The target is coenzyme PQQ synthesis protein D (PqqD) from Demequina.

Target sequence: MIPDDALVTATWDDLIERDGQALALSGNDVSLLSELATAAVLFCAEGDATVSAIAAHLEELFGAPEGADTSAAVREVLTTLQNRGVVSITG

Starting minibinder: SRRSWQEILRDRRNKHELTFHVDFAPAERRLEEAYGGRRTEAEDEALLERFFDAIREILADAEELTAEQREELAEIFGIVAVLRKRRIARRRAR

A model of the two together, with the target as the first chain:
Amino acid sequence: MIPDDALVTATWDDLIERDGQALALSGNDVSLLSELATAAVLFCAEGDATVSAIAAHLEELFGAPEGADTSAAVREVLTTLQNRGVVSITG
Amino acid sequence: SRRSWQEILRDRRNKHELTFHVDFAPAERRLEEAYGGRRTEAEDEALLERFFDAIREILADAEELTAEQREELAEIFGIVAVLRKRRIARRRAR
């Protein structure tokens, strides 16, 4: 499980944002990001951020998911982003 | 007001988690065949916007992607990647 104080760093080569979604380039891969993933990545682009800070930011923007733990949803988003080479999670 | 988490998750455009691996040489040739090799930075930006809009239109209309739609998306993603790599290279060369 990723801890709340784990640090998330942006690792994409390029990012194109339009209408709340982004395309992220990392090496030879191009990934379409959801609106949630896009908001998380844009927050990290301003500087490294903890998992808890990202969760707070997404909650401020979008509220909490119905019947679900916000932290669990955010960890899933960040894990996918790391697998795509868009962020790196350390901690 | 602002879209909720639930509204985002229900939007078809957010349901398609797409990553395409790009072979830059063929993608570059397709871009040059379709739009020429002598384009300004402003023309490249206009193409990027067109292609991003095309991606989102396909995804908004599709519950599941057909093989033809996946091929179209792979081509579009490749062209976008080439355009962005050229933009990065131009900025670094200045």

All structures and binding changes here are computed predictions, not measurements.

## Mutant 1

Would changing the binder's aspartate 53 to glutamate let it outcompete the starting design, our first parent?

Prediction: Plausibly not; they look evenly matched.

Asp53, in the third helix, forms a salt bridge with target Arg18 but lies near the like-charged target Asp19. The longer glutamate holds no steady contact. Binder Glu49 and Arg56 now pair with those two target residues, which may compensate. The parent stays.

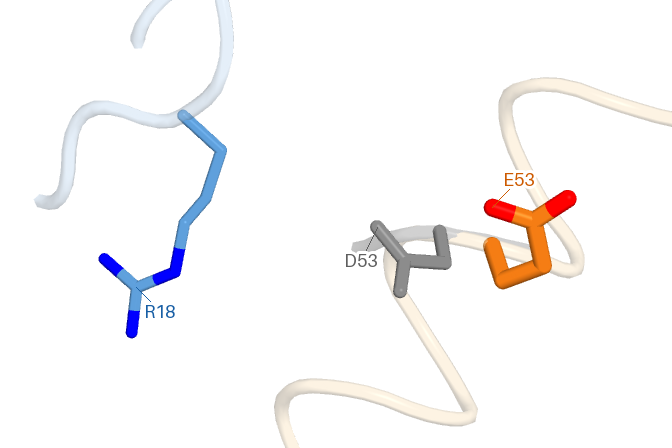
Aspartate 53 to glutamate beside target Arg18, with the old side chain gray, the new one orange and target residues blue. The close-ups each come from a single predicted structure, whose polar contacts are dashed; the discussion ignores those that don't recur across predictions.

## Mutant 2

How would you rate phenylalanine 20 to methionine as a change to the binder?

Prediction: Most likely harmful to binding.

Both residues make the same backbone hydrogen bond from the binder's strand to target Val30. Elsewhere, binder Phe77 loses contact with target Leu32, so the rigid ring may support nearby packing better than flexible methionine does. The mutation is dropped.

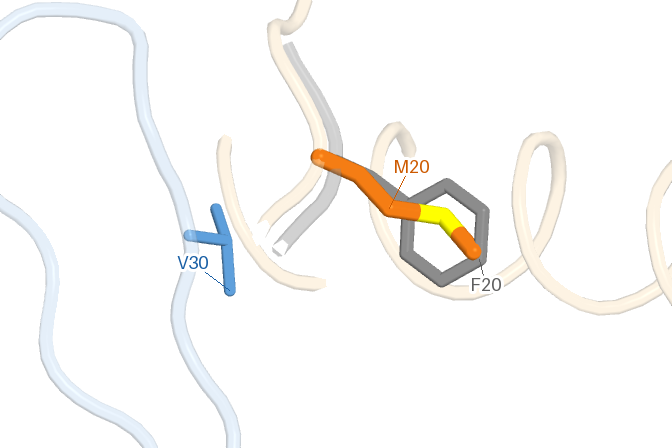
Phenylalanine 20 to methionine, with target Val30.

## Mutant 3

What is the binding verdict on leucine 18 to glutamine?

Prediction: Unfavorable, with weaker binding expected.

This binder strand position keeps its backbone hydrogen bond to target Leu32, but binder Arg13 and Arg56 lose their hydrogen bonds to target Gln21. A polar amide probably suits the surroundings of the greasy Leu32 less well than leucine, which is retained.

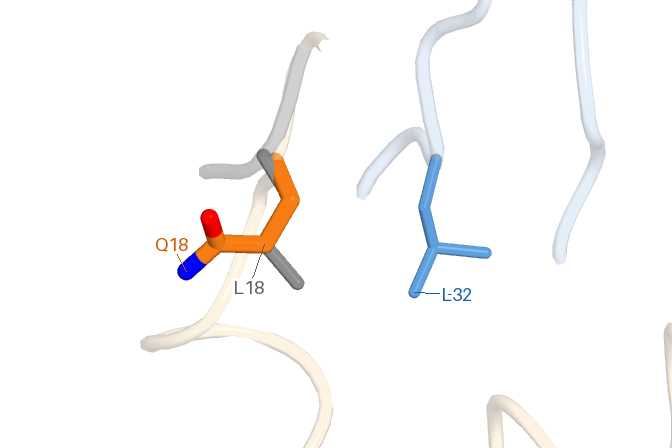
Leucine 18 to glutamine, with target Leu32.

## Mutant 4

How does binding shift, if at all, with leucine 59 to valine?

Prediction: It shows no real shift.

Leu59, in the binder's third helix, only grazes target Leu32, whereas valine packs against it. Meanwhile, binder Glu17 trades a salt bridge with target Arg84 for hydrogen bonds to target Ser34. Gains and losses seem to cancel, and the parent is unchanged.

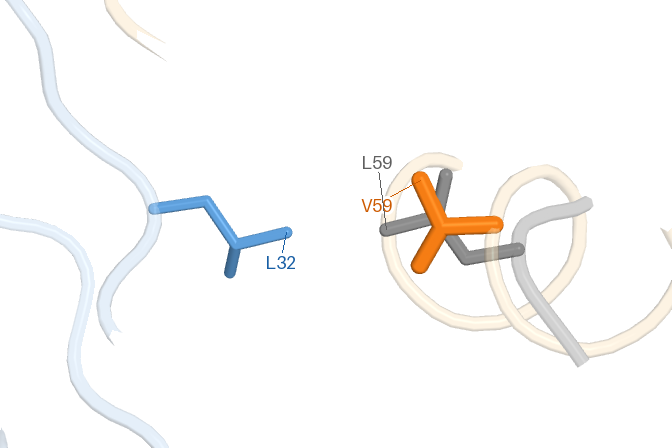
Leucine 59 to valine, with target Leu32.

## Mutant 5

Do valine 22 to isoleucine and valine 80 to isoleucine together make a better binder?

Prediction: Yes, the model favors the pair.

Binder residue 22, just past the strand, keeps its backbone hydrogen bonds to target Asn28 and now reaches target Val30. In the fourth helix, Val80 only brushes target Ile16 and Leu23, while Ile80 rests against Leu23. The extra carbons plausibly fill hydrophobic gaps, though neither mutation can be credited alone. This mutant becomes the parent.

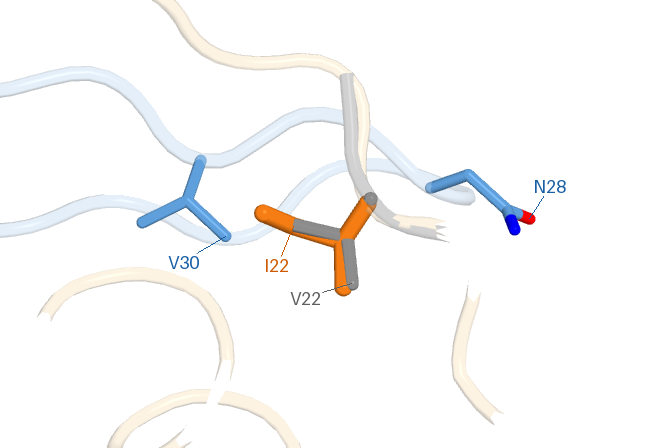
Valine 22 to isoleucine, with target Asn28 and Val30.

## Mutant 6

Would the arginine 13 to leucine mutant outcompete the parent?

Prediction: Probably not; the two look level.

In this parent, the binder's loop residue Arg13 forms a salt bridge with target Glu35. Leucine gives that up and makes a backbone hydrogen bond to target Gln21, suggesting that the charge pair is dispensable. Arg13 stays.

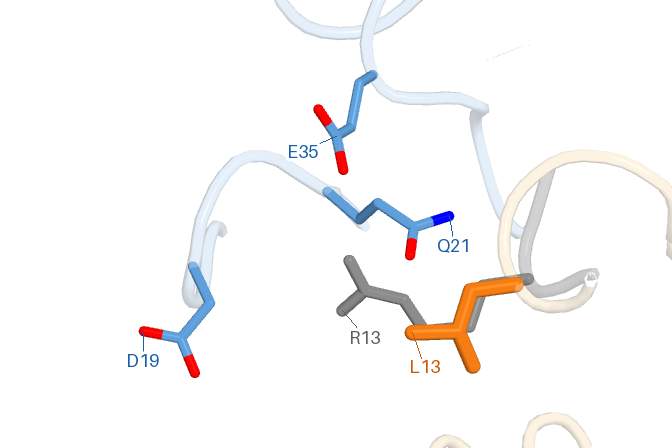
Arginine 13 to leucine, with target Asp19, Gln21 and Glu35.

## Mutant 7

How would you rate leucine 48 to tyrosine combined with phenylalanine 52 to valine?

Prediction: Very harmful to binding, most likely.

Both sit in the binder's third helix. Leu48 hardly meets target Arg18, and tyrosine gains contact with target Ile16. However, Phe52 covers target Ile16, Arg18 and Leu23, while the small valine reaches only Arg18. Uncovering that largely hydrophobic patch is a plausible cause, although the tyrosine may contribute. Both mutations are discarded.

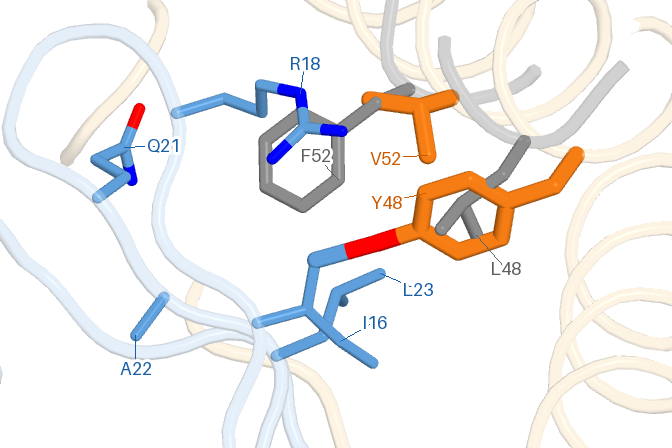
Phenylalanine 52 to valine and leucine 48 to tyrosine, with target Ile16, Arg18, Gln21, Ala22 and Leu23.

## Mutant 8

What is the verdict on phenylalanine 24 to leucine?

Prediction: Favorable, with stronger binding expected.

Either side chain, in the binder's second helix, lies against target Asn28. With leucine, binder Lys85 gains contact with target Leu25 and a hydrogen bond to the backbone of target Gly27, although binder His21 and Ile22 each lose an interaction with Asn28. The smaller residue may let this target loop settle closer to the fourth helix. This mutant is the new parent.

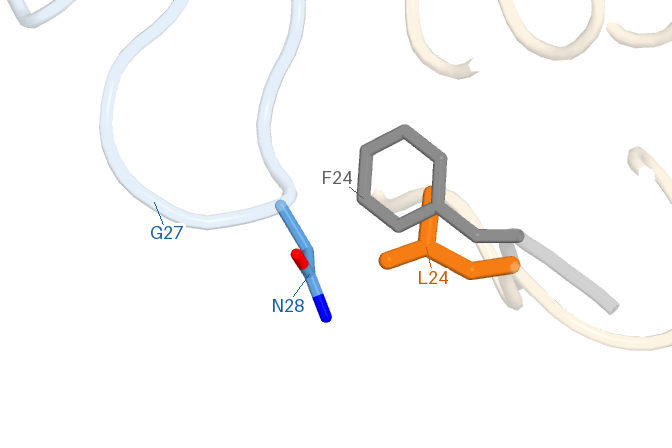
Phenylalanine 24 to leucine, with target Gly27 and Asn28.

## Mutant 9

Which way, if any, does glutamine 6 to lysine move binding?

Prediction: It stays about where it is.

Gln6, in the binder's first helix, touches target Glu66, and lysine turns that contact into a salt bridge. The charges match, but such pairs often gain little when water competes for them. The parent keeps glutamine.

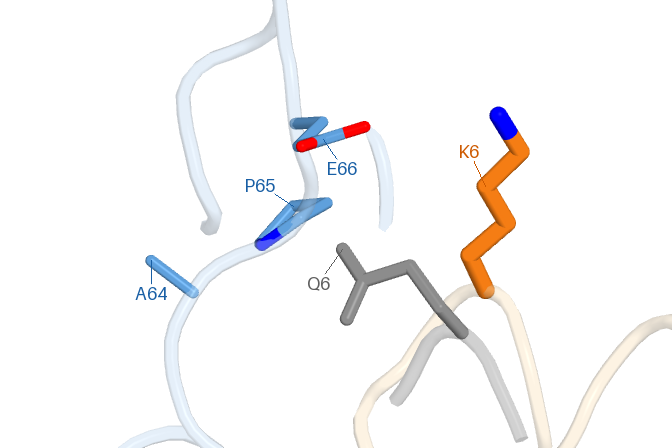
Glutamine 6 to lysine, with target Ala64, Pro65 and Glu66.

## Mutant 10

Does leucine 59 to proline, together with isoleucine 88 to valine, improve the binder?

Prediction: No, it is expected to bind far more weakly.

Binder Leu59 skims target Leu32, and Ile88, in the fourth helix, leans on target Asp14. Neither replacement holds a steady contact. Proline lacks the backbone hydrogen a helix needs, so distortion of the third helix is a reasonable suspicion, though this pair cannot prove it. Neither mutation is kept.

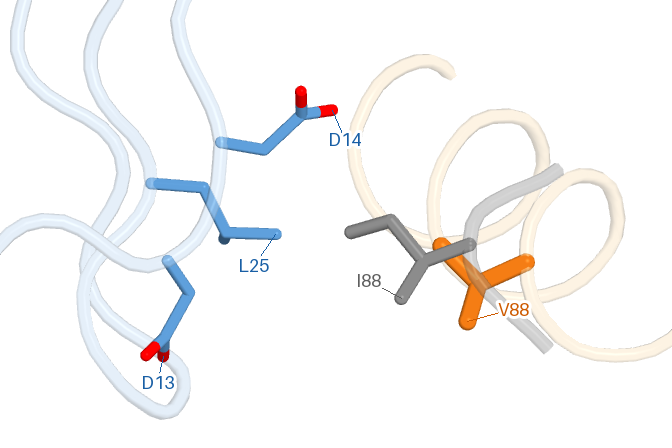
Isoleucine 88 to valine, with target Asp13, Asp14 and Leu25.

## Mutant 11

Would a mutant with leucine 18 to glutamine and histidine 21 to arginine outcompete the parent?

Prediction: No, it would plausibly lose.

On the binder's strand, Arg21 replaces a hydrogen bond to target Asp29 with a salt bridge. Gln18 keeps the backbone bond to target Leu32 but loses the packing that leucine makes there in this parent. Glutamine alone also fared worse earlier, so it is the likelier cause, and arginine does not rescue it. The parent stands.

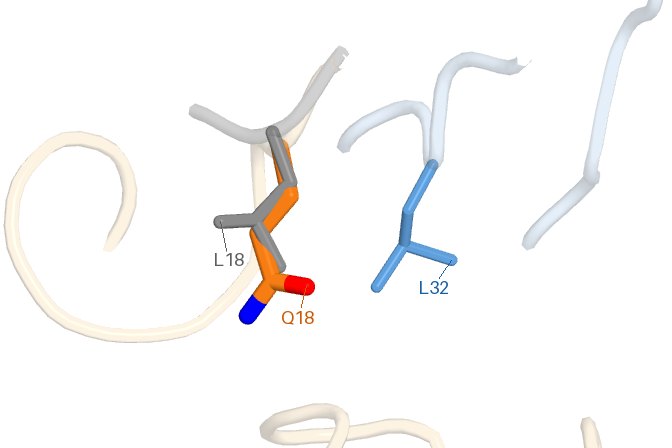
Leucine 18 to glutamine, with target Leu32.

## Mutant 12

How would you rate leucine 48 to lysine plus lysine 85 to leucine?

Prediction: Most likely a large loss of binding.

Binder Leu48 now packs against target Ile16, whereas lysine merely approaches the like-charged target Arg18. Binder Leu85 still touches target Leu25 but cannot make lysine's hydrogen bonds to target Gly27 and Asn28. Binder Ile22 and Leu24 also stop packing against Asn28. Either mutation could be responsible, and both are dropped.

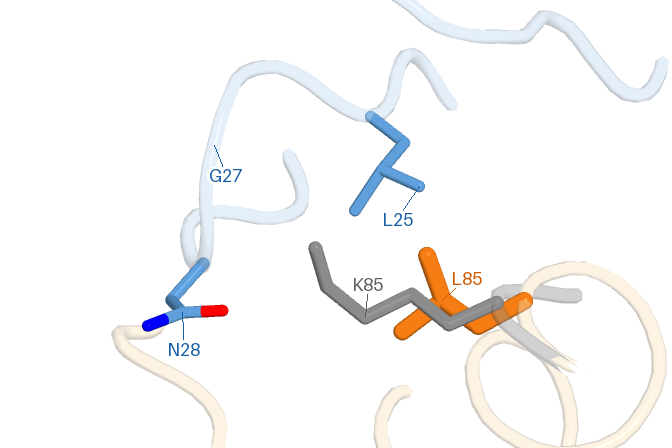
Lysine 85 to leucine, with target Leu25, Gly27 and Asn28.

## Mutant 13

What is the verdict on the binder's arginine 84 to leucine?

Prediction: Favorable; modelled binding strengthens.

From the fourth helix, arginine touches target Asp14 and Ile16 and forms a salt bridge with Asp14. Leucine gives up the bridge and the Ile16 contact, stays against Asp14 and gains target Leu25. The binder's third helix also packs more extensively along target Glu17 to Asp19. A compact nonpolar side chain seems to fit here better than a long charged one. This mutant becomes the parent.

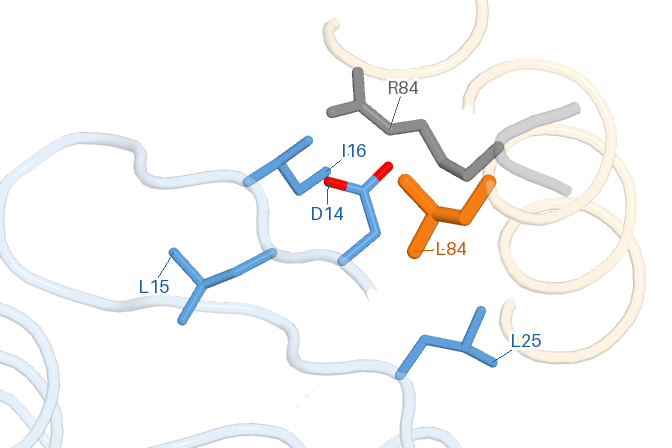
Arginine 84 to leucine, with target Asp14, Leu15, Ile16 and Leu25.

## Mutant 14

Does binding shift with isoleucine 88 to valine on its own?

Prediction: Not appreciably.

Both binder side chains rest on target Asp13 and Asp14, so the extra carbon appears unnecessary. This points toward proline as the trouble in mutant 10, although the parent has changed since. Ile88 remains.

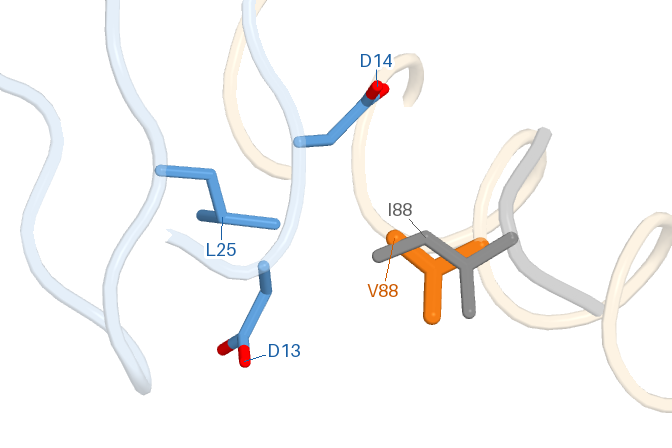
Isoleucine 88 to valine, with target Asp13, Asp14 and Leu25.

## Mutant 15

Do leucine 48 to isoleucine and leucine 84 to lysine make this a better binder?

Prediction: No, a much worse one in the model.

Binder Ile48 almost loses the contact that leucine has with target Ile16. Binder Lys84 keeps its contacts with target Asp14 and Leu25, adds Ile16 and restores a salt bridge to Asp14. Returning a charge beside hydrophobic residues may be costly, as may loosening position 48, but the effects cannot be separated. Both leucines stay.

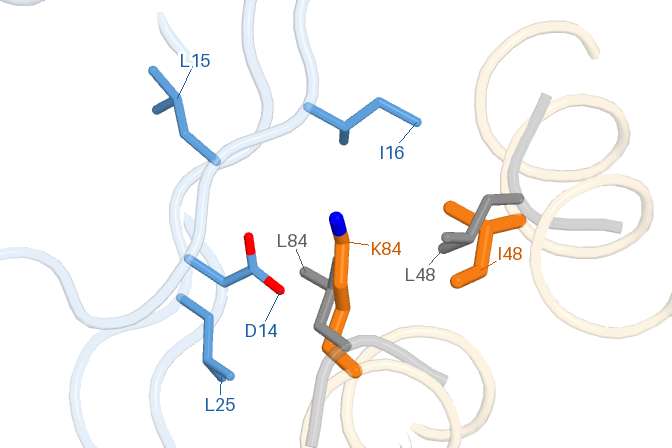
Leucine 84 to lysine and leucine 48 to isoleucine, with target Asp14, Leu15, Ile16 and Leu25.

## Mutant 16

Would threonine 19 to glutamate let the binder outcompete its parent?

Prediction: Plausibly not; they appear closely matched.

Thr19, on the binder's strand, touches target Asp29 and hydrogen bonds to target Ser31 and Arg84. Glutamate touches all three but loses those bonds and brings a like charge near Asp29. The contacts do not explain why this is tolerated. Threonine is retained.

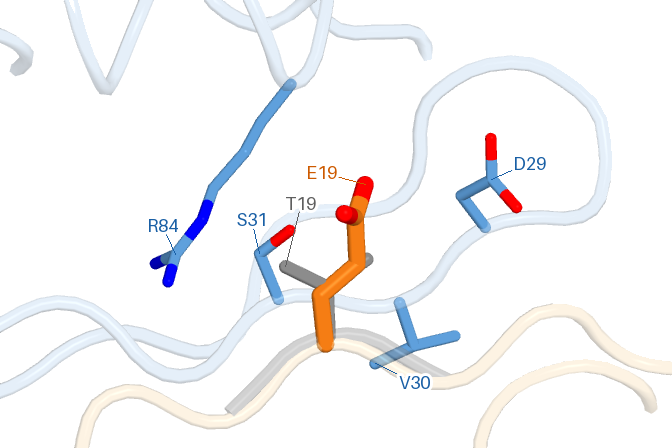
Threonine 19 to glutamate, with target Asp29, Val30, Ser31 and Arg84.

## Mutant 17

How would you rate arginine 13 to tyrosine?

Prediction: Most likely neutral for binding.

In this parent, the binder's loop residue 13 meets target Gln21 through a backbone hydrogen bond, which tyrosine preserves. As with leucine earlier, the side chain seems to matter little. The parent is kept.

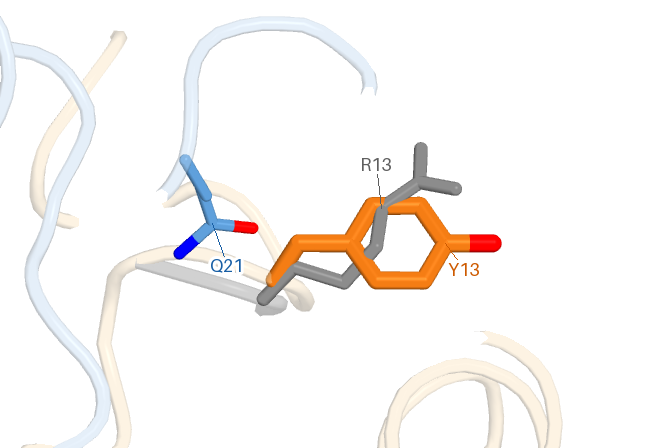
Arginine 13 to tyrosine, with target Gln21.

## What the predictions favor

The best design carries valine 22 to isoleucine, phenylalanine 24 to leucine, valine 80 to isoleucine and arginine 84 to leucine. It is predicted to bind far better than the starting design, with a confidently modelled interface.

Final sequence: SRRSWQEILRDRRNKHELTFHIDLAPAERRLEEAYGGRRTEAEDEALLERFFDAIREILADAEELTAEQREELAEIFGIIAVLLKRRIARRRAR

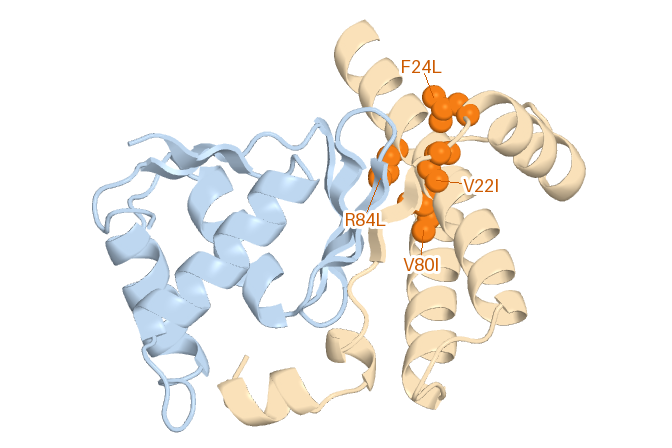
The final complex, with the target pale blue, the binder pale orange and side chains that differ from the start as orange spheres.

The predictions favor a binder strand that pairs with target Asn28, Val30 and Leu32, with nonpolar Leu18 and aromatic Phe20 along it. Around it, they favor hydrophobic cover for target Ile16, Leu23, Leu25, Val30 and Leu32, supplied by binder Leu48, Phe52, Phe77, Ile80 and Leu84. Binder Trp5 and Ile8 cover a second patch around target Leu36 and Phe62, though neither is varied here, nor is Phe77.

Near the target's Gly27 and Asn28 loop, the preferred binder has isoleucine at 22, leucine rather than phenylalanine at 24, and a hydrogen bond donor such as lysine at 85. Binder positions 6, 13, 19, 53 and 88 tolerate the single changes tried, and added salt bridges bring no evident predicted gain.

The predictions argue against glutamine at binder position 18, methionine at 20 and a positive charge at 84. On the less certain evidence of paired mutations, they also discourage replacing Leu48 or Lys85, shrinking Phe52, and putting proline in the helix at 59.